Tuning a nanobody against an ABM domain-containing protein

The starting design is a nanobody that sits across strands, loops and helices of an ABM domain-containing protein from Streptomycetaceae. All structures and changes in binding here are predictions, not measurements.

Target: MKAMIAWWDLGASQQTAGTLRAFIREEAGKSWSHIPGLVLKFWISSPEQNRWGAVLIWESAEAAGAARLPRSAAEIIGHPLDFREWFDVEATVEGDHGLPSLDGLGPALQPPPEQPGT

Starting nanobody: QVQLQESGGGLVQPGGSLRLSCAASGFYDINYDTYWVRQAPEKGLEWVSVIDTFTRLIYYADSVKGRFTVSRDNAKNTLYLQMNSLKPEDAAQYYCAKAKFRGSRLKIAVRGQGTQVTVSS

Here is the predicted structure of the unmutated complex.
Amino acid sequence: MKAMIAWWDLGASQQTAGTLRAFIREEAGKSWSHIPGLVLKFWISSPEQNRWGAVLIWESAEAAGAARLPRSAAEIIGHPLDFREWFDVEATVEGDHGLPSLDGLGPALQPPPEQPGT
Amino acid sequence: QVQLQESGGGLVQPGGSLRLSCAASGFYDINYDTYWVRQAPEKGLEWVSVIDTFTRLIYYADSVKGRFTVSRDNAKNTLYLQMNSLKPEDAAQYYCAKAKFRGSRLKIAVRGQGTQVTVSS
């Protein structure tokens, strides 16, 4: 089982966290959910560092290498990743959480909050 | 294990063109991207282009953008670097490499013997 952590520093891109959230909202559930060997993907950002990225968990290195990726943020950010590292997953524990599922969480995949003035 | 072999170098005039080839065999490692890099005498390695192994997207160094193009022949497992509008500063030994950045340094895991590009003034 392999984990990948990757991000871009957005300073050299026309993209922002806001534009990337909109992009993910359009691409989410359908594009990534059917990829063989993908265990989990979640998108991450750091507003202080102007960073956008993702964490991917794969069943194997072979599955990740064979994957045909959907259209992703990489295609619209316009420059190479500023960071990417691969890790072996040594162990996993699922916490005793009250969430019904990990699927569809986060502000990019939730309906926008009510907008009273903009 | 990956093995790489570069070819297609030679002598050209300024403004000329060359196409470099990189034959690959025994290939895949998700930790490394595929680069064209170059080294001029008394200079360090400079990356020219990269294919992201995960996304398959291709990027170019600013010094070559618009002049150099990477392409691939999957049937031959061969990577090409088309170099147009060549300048004297493009003269170097060119390498096809499996590599990744660690901070500001390019760490080469595998490269071929290289092929020489000379641009006569």

Numbering is sequential along each chain, not an antibody scheme, and residues belong to the nanobody unless marked as the target's. In CDR1 and CDR2, Asp33 and Asp52 form salt bridges with target Arg84, while Ile30 and Phe54 rest against target Trp86. Leu57 lies on a target helix, and Tyr59 on a neighbouring loop. From CDR3, Lys100 and Arg102 pair with target Glu85. This design is the first incumbent, the best so far, on which each variant is built and against which it is judged.

1. Q: Phe101 in CDR3 has no lasting contact with the target. What does Phe101 to Arg do?
A: Computed binding goes up, and the edit is kept. Arg101 grazes target residues Pro80 through Phe83, Arg102 settles against target Phe83, and Gly103 gains a backbone-to-backbone hydrogen bond with target Asp82. A positive charge probably suits the area around that aspartate.

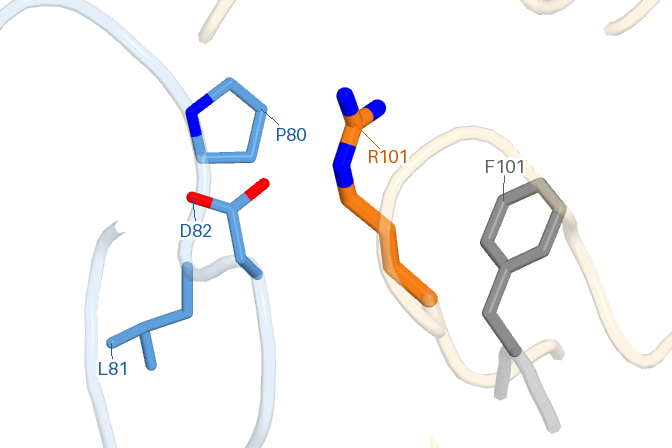
Phe101 to Arg near target Pro80, Leu81 and Asp82, with the old side chain gray, the new one orange and the target blue. Dashes in these pictures mark polar contacts in a single prediction; the text counts only contacts that most of the models share.

2. Q: Ile30 touches target Ala64 and has a backbone hydrogen bond to target Trp86, Lys100 pairs with target Glu85, and Arg101 makes only light contact. How do Ile30 to Val, Lys100 to Gly and Arg101 to Lys fare?
A: The variant comes out behind in the prediction. Lys101 gains a backbone hydrogen bond with target Arg84, but losing the bond at position 30 and the salt bridge at 100 may outweigh it.

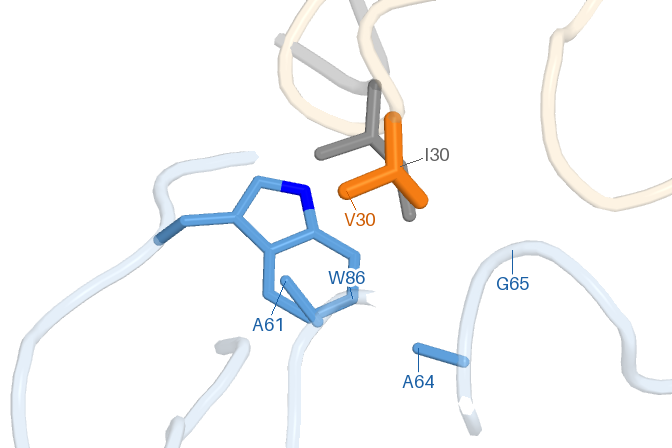
Ile30 to Val near target Ala64, Gly65 and Trp86.

3. Q: Asn31 brushes target Trp86, Asp33 pairs with target Arg84, and Leu57 rests on target Ala74 and Glu75. What follows from Asn31 to Pro, Asp33 to Phe and Leu57 to Ala?
A: Computed binding goes down sharply. The nanobody cannot be placed reliably, so there are no new contacts to read. A lost charge, lost packing and a stiffened CDR1 could each contribute.

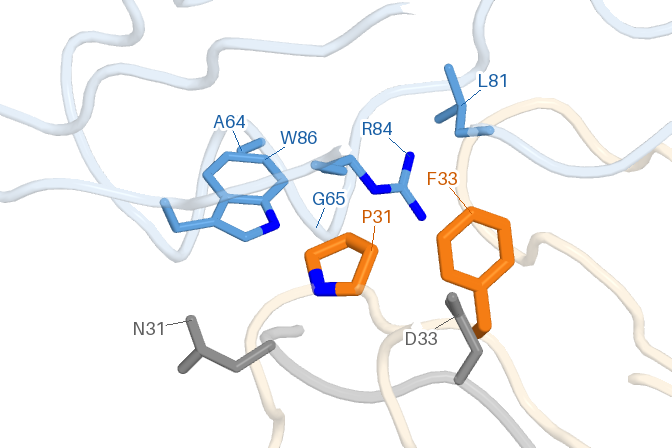
Asp33 to Phe and Asn31 to Pro near target Leu81, Arg84 and Trp86.

4. Q: Tyr28 grazes target Gly65, Asp33 pairs with target Arg84, and Phe54 nestles among target Met4, Leu56, Trp58, Leu69 and Trp86. What about Tyr28 to Ile, Asp33 to Gln and Phe54 to Met?
A: The set is computed to be unfavorable. Met54 keeps most of the hydrophobic contacts, but Ile28 loses touch and Trp47 leaves target Pro80. Neutral Gln33 only skims target Arg84, making the missing salt bridge a plausible cost.

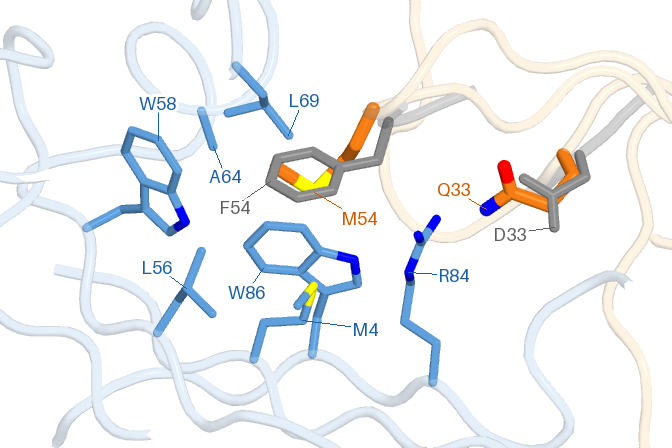
Phe54 to Met and Asp33 to Gln near target Met4, Arg84 and Trp86.

5. Q: Tyr28 skims target Gly65, Phe54 covers the hydrophobic patch, and Thr55 brushes target Leu69 and Ala74. How do Tyr28 to Leu, Phe54 to Ile and Thr55 to Asp compare?
A: This variant is less likely to bind, by the model. Leu28 makes no lasting contact, Ile54 keeps only target Leu69 and Trp86, and Asp55 finds no charged partner. An unpaired acid beside nonpolar surface may be part of the penalty.

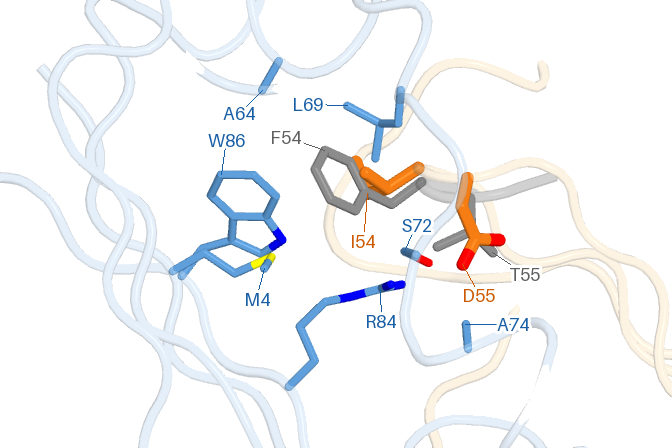
Phe54 to Ile and Thr55 to Asp near target Met4, Leu69, Ala74 and Trp86.

6. Q: Tyr28 and Asn31 make glancing contacts, Val50 meets target Pro80, and Arg102 engages target Phe83 and Glu85. What comes of Tyr28 to His, Asn31 to Phe, Val50 to Tyr and Arg102 to Tyr?
A: They come out far behind in the prediction. Phe31 rests on target Trp86, but Tyr102 only grazes target Glu85. Tyr50 holds target Pro80 while Trp47 and Tyr59 lose contacts nearby, which suggests crowding.

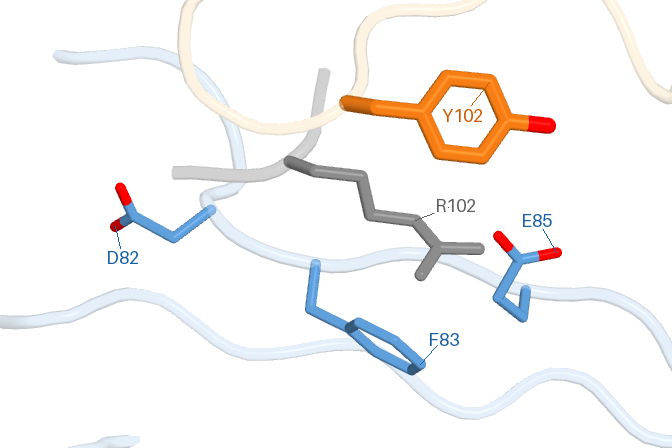
Arg102 to Tyr near target Asp82, Phe83 and Glu85.

7. Q: Leu57 lies against the target helix at Ala74 and Glu75. What does Leu57 to Pro do alone?
A: It is computed to be strongly unfavorable, and no dependable binding position emerges. Proline lacks both leucine's reach and a backbone NH, so it may remove packing and distort CDR2 at once.

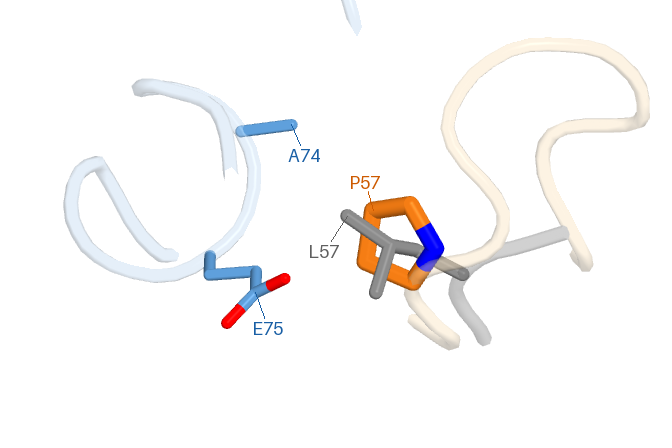
Leu57 to Pro near target Ala74 and Glu75.

8. Q: Val50 touches target Pro80 and Phe54 the hydrophobic patch, while Ile58 and Ala99 have no lasting target contact. What happens with Val50 to Ile, Phe54 to Leu, Ile58 to Lys and Ala99 to Gly?
A: The variant comes out ahead in the prediction and becomes the incumbent. Ile50 stays on target Pro80, Leu54 keeps target Met4 and Trp86, and Lys58 and Gly99 remain off the interface. Arg101 now rests on target Pro80 and forms a salt bridge with target Asp82. Better seating of CDR3 may explain the gain, though no single edit can be credited.

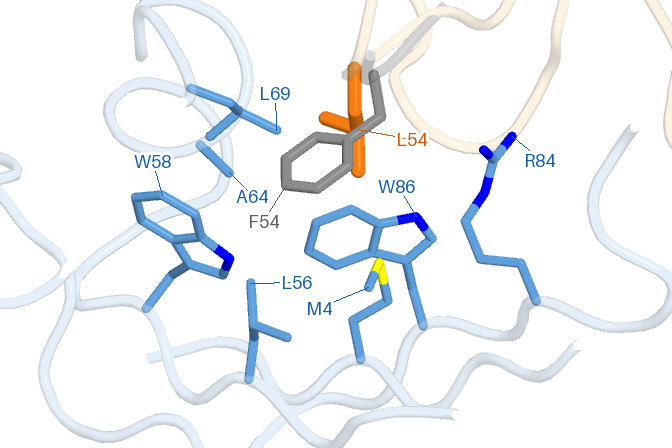
Phe54 to Leu near target Met4, Trp58, Leu69 and Trp86.

9. Q: Asn31 skims target Arg84 and Trp86, Asp33 pairs with that arginine, and Ile50 meets target Pro80. Where do Asn31 to Val, Asp33 to Asn and Ile50 to Phe lead?
A: Computed binding goes down steeply. Val31 and Phe50 both make packing contacts, but Asn33 offers target Arg84 only a hydrogen bond. Arg101 also loses its salt bridge and Ile30 its backbone bond, so weakened polar pairing is a likely cause.

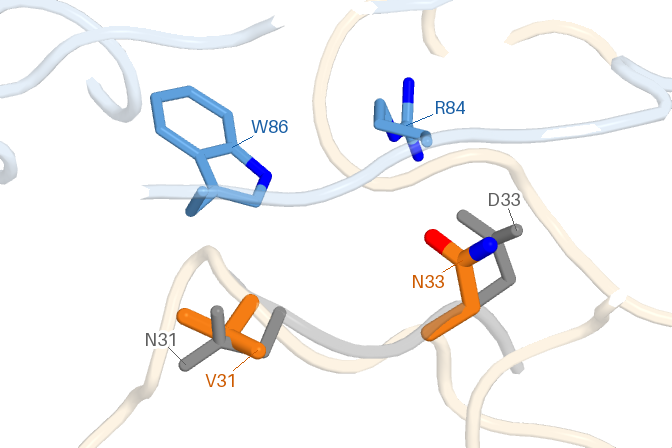
Asn31 to Val and Asp33 to Asn near target Arg84 and Trp86.

10. Q: Ile30 and Leu54 contact target Trp86, Asp52 pairs with target Arg84, and Arg102 leans on target Phe83. What is the effect of Ile30 to Leu, Asp52 to Glu, Leu54 to Ile and Arg102 to Pro?
A: By the model, this variant is much less likely to bind. Leu30 and Ile54 retain target Trp86, but Pro102 leaves target Phe83, and Glu52 trades the salt bridge for target Pro80 and Leu81. Glutamate may be too long to pair as aspartate does.

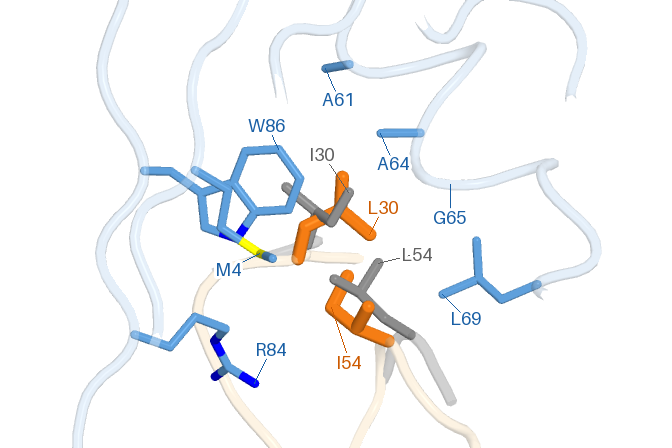
Ile30 to Leu and Leu54 to Ile near target Met4, Ala64 and Trp86.

11. Q: Asp52 forms a salt bridge with target Arg84. What if the only edit is Asp52 to Leu?
A: The variant falls far behind in the prediction, with no trustworthy placement on the target. Leucine is roughly aspartate's shape but nonpolar, so the charge probably matters here.

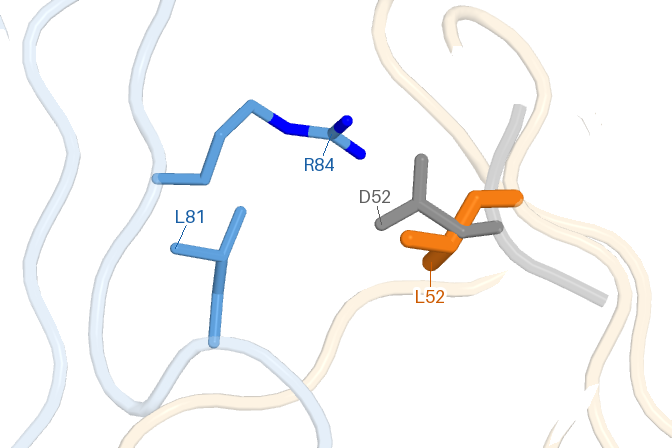
Asp52 to Leu near target Leu81 and Arg84.

12. Q: Leu57 rests on target Ala74 and Glu75, while Arg101 and Gly103 both engage target Asp82. How do Leu57 to Trp, Arg101 to Trp and Gly103 to Glu perform?
A: Together they are computed to be highly unfavorable. Trp57 adds a hydrogen bond to target Ala74, and Trp101 covers target Pro80. However, the salt bridge and backbone bond to target Asp82 disappear, and Glu103 may repel that acid.

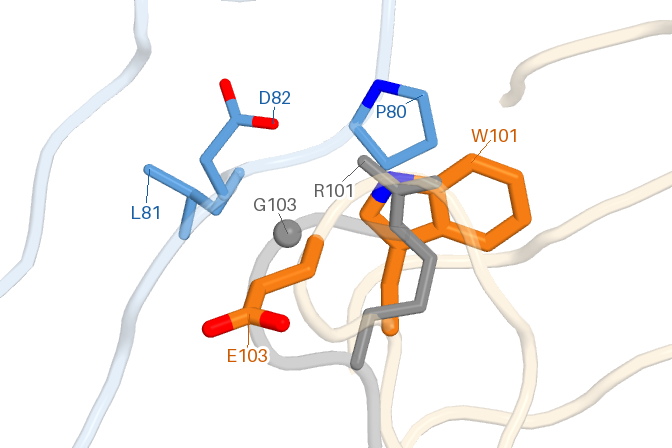
Arg101 to Trp and Gly103 to Glu near target Pro80, Leu81 and Asp82.

13. Q: Ile30 bonds to target Trp86, Tyr32 grazes target Arg84, Thr55 brushes target Leu69 and Ala74, and Tyr59 covers target His79 and Pro80. What do Ile30 to Phe, Tyr32 to Asp, Thr55 to Asn and Tyr59 to Trp bring?
A: Computed binding goes down by a wide margin. Asn55 reaches target Ser72 and Trp59 spreads further, but positions 30 and 56 lose their hydrogen bonds, and Arg56 approaches the like charge of target Arg68. The larger rings may shift the fit.

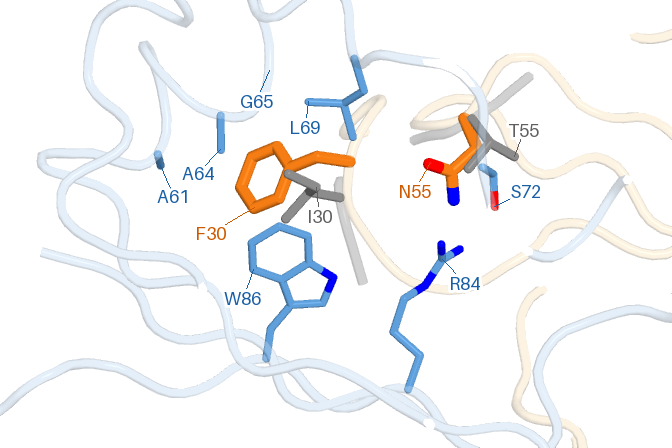
Ile30 to Phe and Thr55 to Asn near target Ala61, Gly65, Ser72 and Trp86.

14. Q: Thr53 skims target Arg84, Arg102 leans on target Phe83, and Arg105 has no lasting target contact. What results from Thr53 to Val, Arg102 to Tyr and Arg105 to Thr?
A: The set is computed to be favorable and is carried forward. Tyr102 lies across target Phe83 and Glu85 and hydrogen-bonds to the latter, while Val53 and Thr105 add no contacts. Tyrosine may contribute, but it is not isolated here, and its loose contact in variant 6 suggests that its value depends on the surrounding sequence.

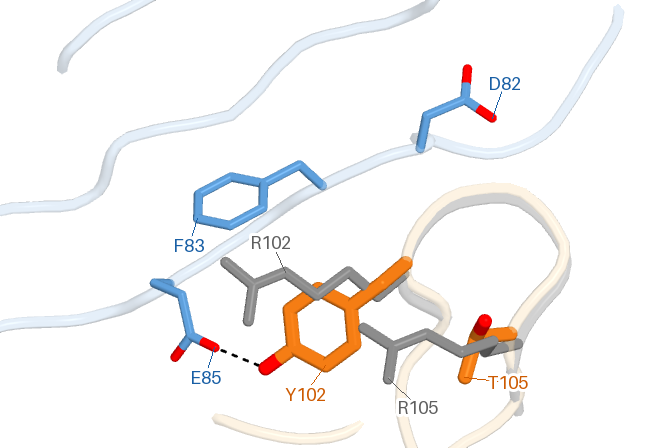
Arg102 to Tyr and Arg105 to Thr with target Asp82, Phe83 and Glu85.

15. Q: Ile30 touches target Ala61 and Trp86, Arg101 bonds with target Pro80, Leu81 and Asp82, and Tyr102 covers target Phe83 and Glu85. What about Ile30 to Pro, Arg101 to Met and Tyr102 to Ser?
A: The model makes this variant far less likely to bind. Pro30 preserves the contacts with target Trp86, but Met101 hardly reaches the target and Ser102 disengages. The loosened CDR3 is the probable cause.

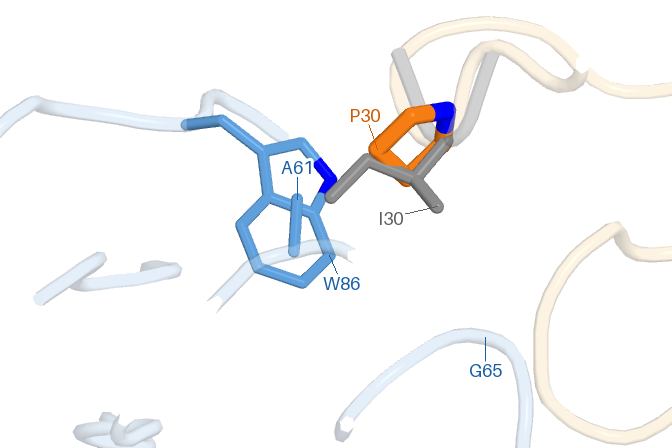
Ile30 to Pro near target Ala61, Gly65 and Trp86.

16. Q: Asp52 pairs with target Arg84, Leu54 meets target Met4 and Trp86, and Gly103 bonds to the backbone of target Asp82. How do Asp52 to Arg, Leu54 to Phe and Gly103 to Ile turn out?
A: They come out far behind in the prediction, and the arrangement of the complex is uncertain. Earlier incumbents accommodate Phe54, so repulsion between Arg52 and target Arg84, or bulk at 103, seems more likely to be responsible.

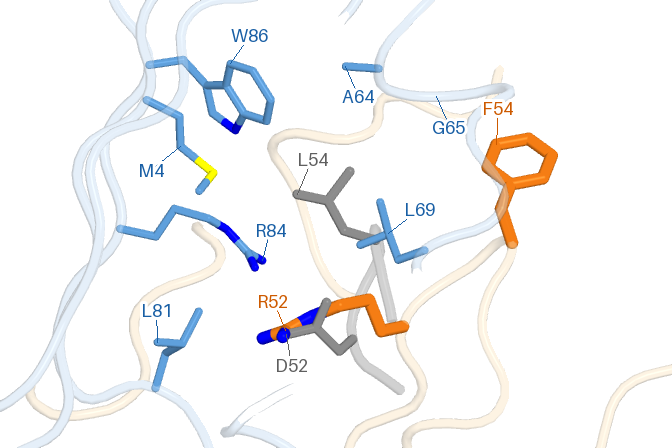
Leu54 to Phe and Asp52 to Arg, overlaid on the incumbent's pose, near target Met4, Arg84 and Trp86.

17. Q: Ile50 meets target Pro80, Asp52 pairs with target Arg84, Tyr102 covers target Phe83 and Glu85, and Ser104 is off the interface. What follows from Ile50 to Val, Asp52 to Glu, Tyr102 to Asn and Ser104 to Arg?
A: Computed binding goes down. Val50 keeps its contact and Arg104 finds none. Glu52 again turns to target Pro80 and Leu81, and Asn102 merely brushes the strand, so the lost salt bridge and ring packing probably both count.

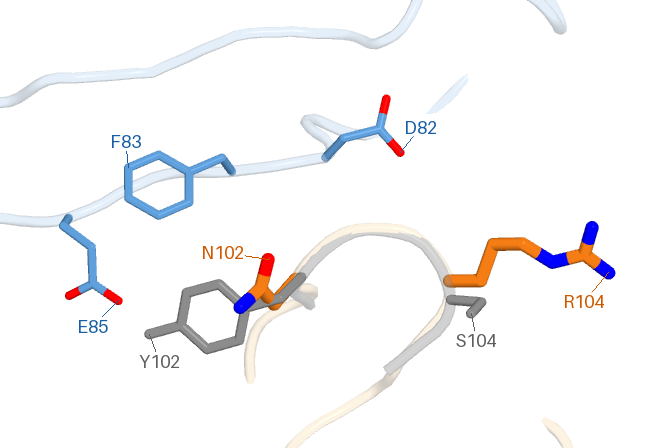
Tyr102 to Asn and Ser104 to Arg with target Asp82, Phe83 and Glu85.

18. Q: Tyr28 and Arg56 contact target Gly65, Asp33 pairs with target Arg84, and Leu54 meets target Met4 and Trp86. What happens with Tyr28 to Leu, Asp33 to Tyr, Leu54 to Ile and Arg56 to Ser?
A: The combination is computed to be very unfavorable. Leu28 and Ser56 lose touch, and Ile54 leaves target Met4. Tyr33 lies on target Pro80 and Arg84 without a salt bridge, and may be what pushes Trp47 and Ile50 off that proline.

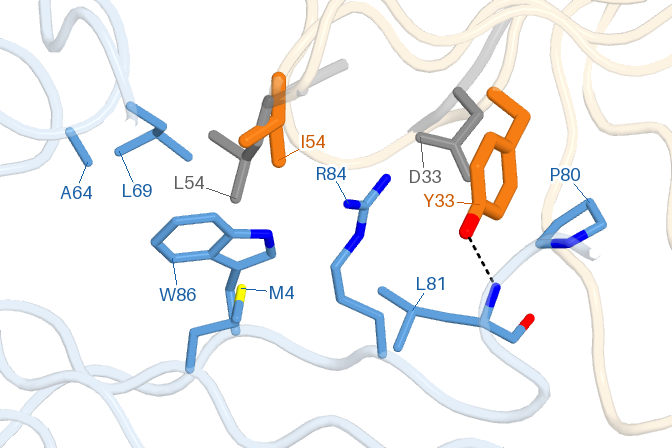
Leu54 to Ile and Asp33 to Tyr near target Pro80, Arg84 and Trp86.

The best design overall is variant 14, which comes out far ahead of the start in the prediction and has a confidently modelled interface. It carries Val50 to Ile, Thr53 to Val, Phe54 to Leu, Ile58 to Lys, Ala99 to Gly, Phe101 to Arg, Arg102 to Tyr and Arg105 to Thr.

Final nanobody: QVQLQESGGGLVQPGGSLRLSCAASGFYDINYDTYWVRQAPEKGLEWVSIIDVLTRLKYYADSVKGRFTVSRDNAKNTLYLQMNSLKPEDAAQYYCAKGKRYGSTLKIAVRGQGTQVTVSS

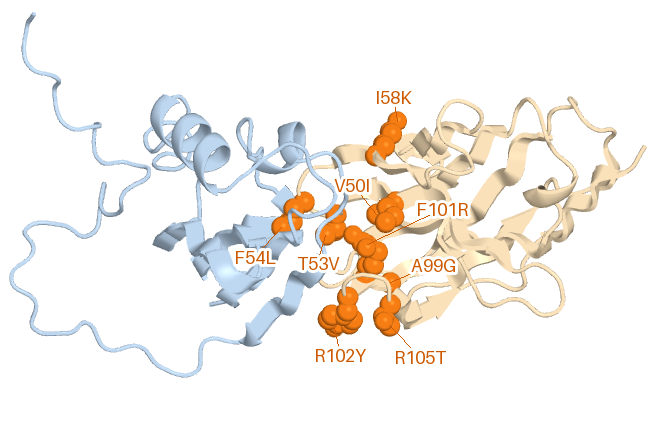
The final complex, with the target pale blue, the nanobody pale orange and side chains that differ from the start as orange spheres.

The predictions favor a binder that complements the target strand from Asp82 to Trp86. Aspartates at 33 and 52 pair with target Arg84, with the most direct evidence at 52. In CDR3, Lys100 pairs with target Glu85, Arg101 and the backbone of Gly103 hold target Asp82, and Tyr102 covers target Phe83 and Glu85. Around these, the favored design uses medium-sized hydrophobic side chains: Ile30 and Leu54 on target Trp86, Ile50 with Trp47 and Tyr59 on target Pro80, and Leu57 on target Ala74 and Glu75.

The predictions argue against replacing either aspartate, even with glutamate at 52, and against proline at 57. Less certainly, since the edits come in groups, they disfavor aromatic rings at 30 or 50, an uncharged residue at 101 and a larger residue at 103. Extra packing generally fails to repay a lost salt bridge in computed binding.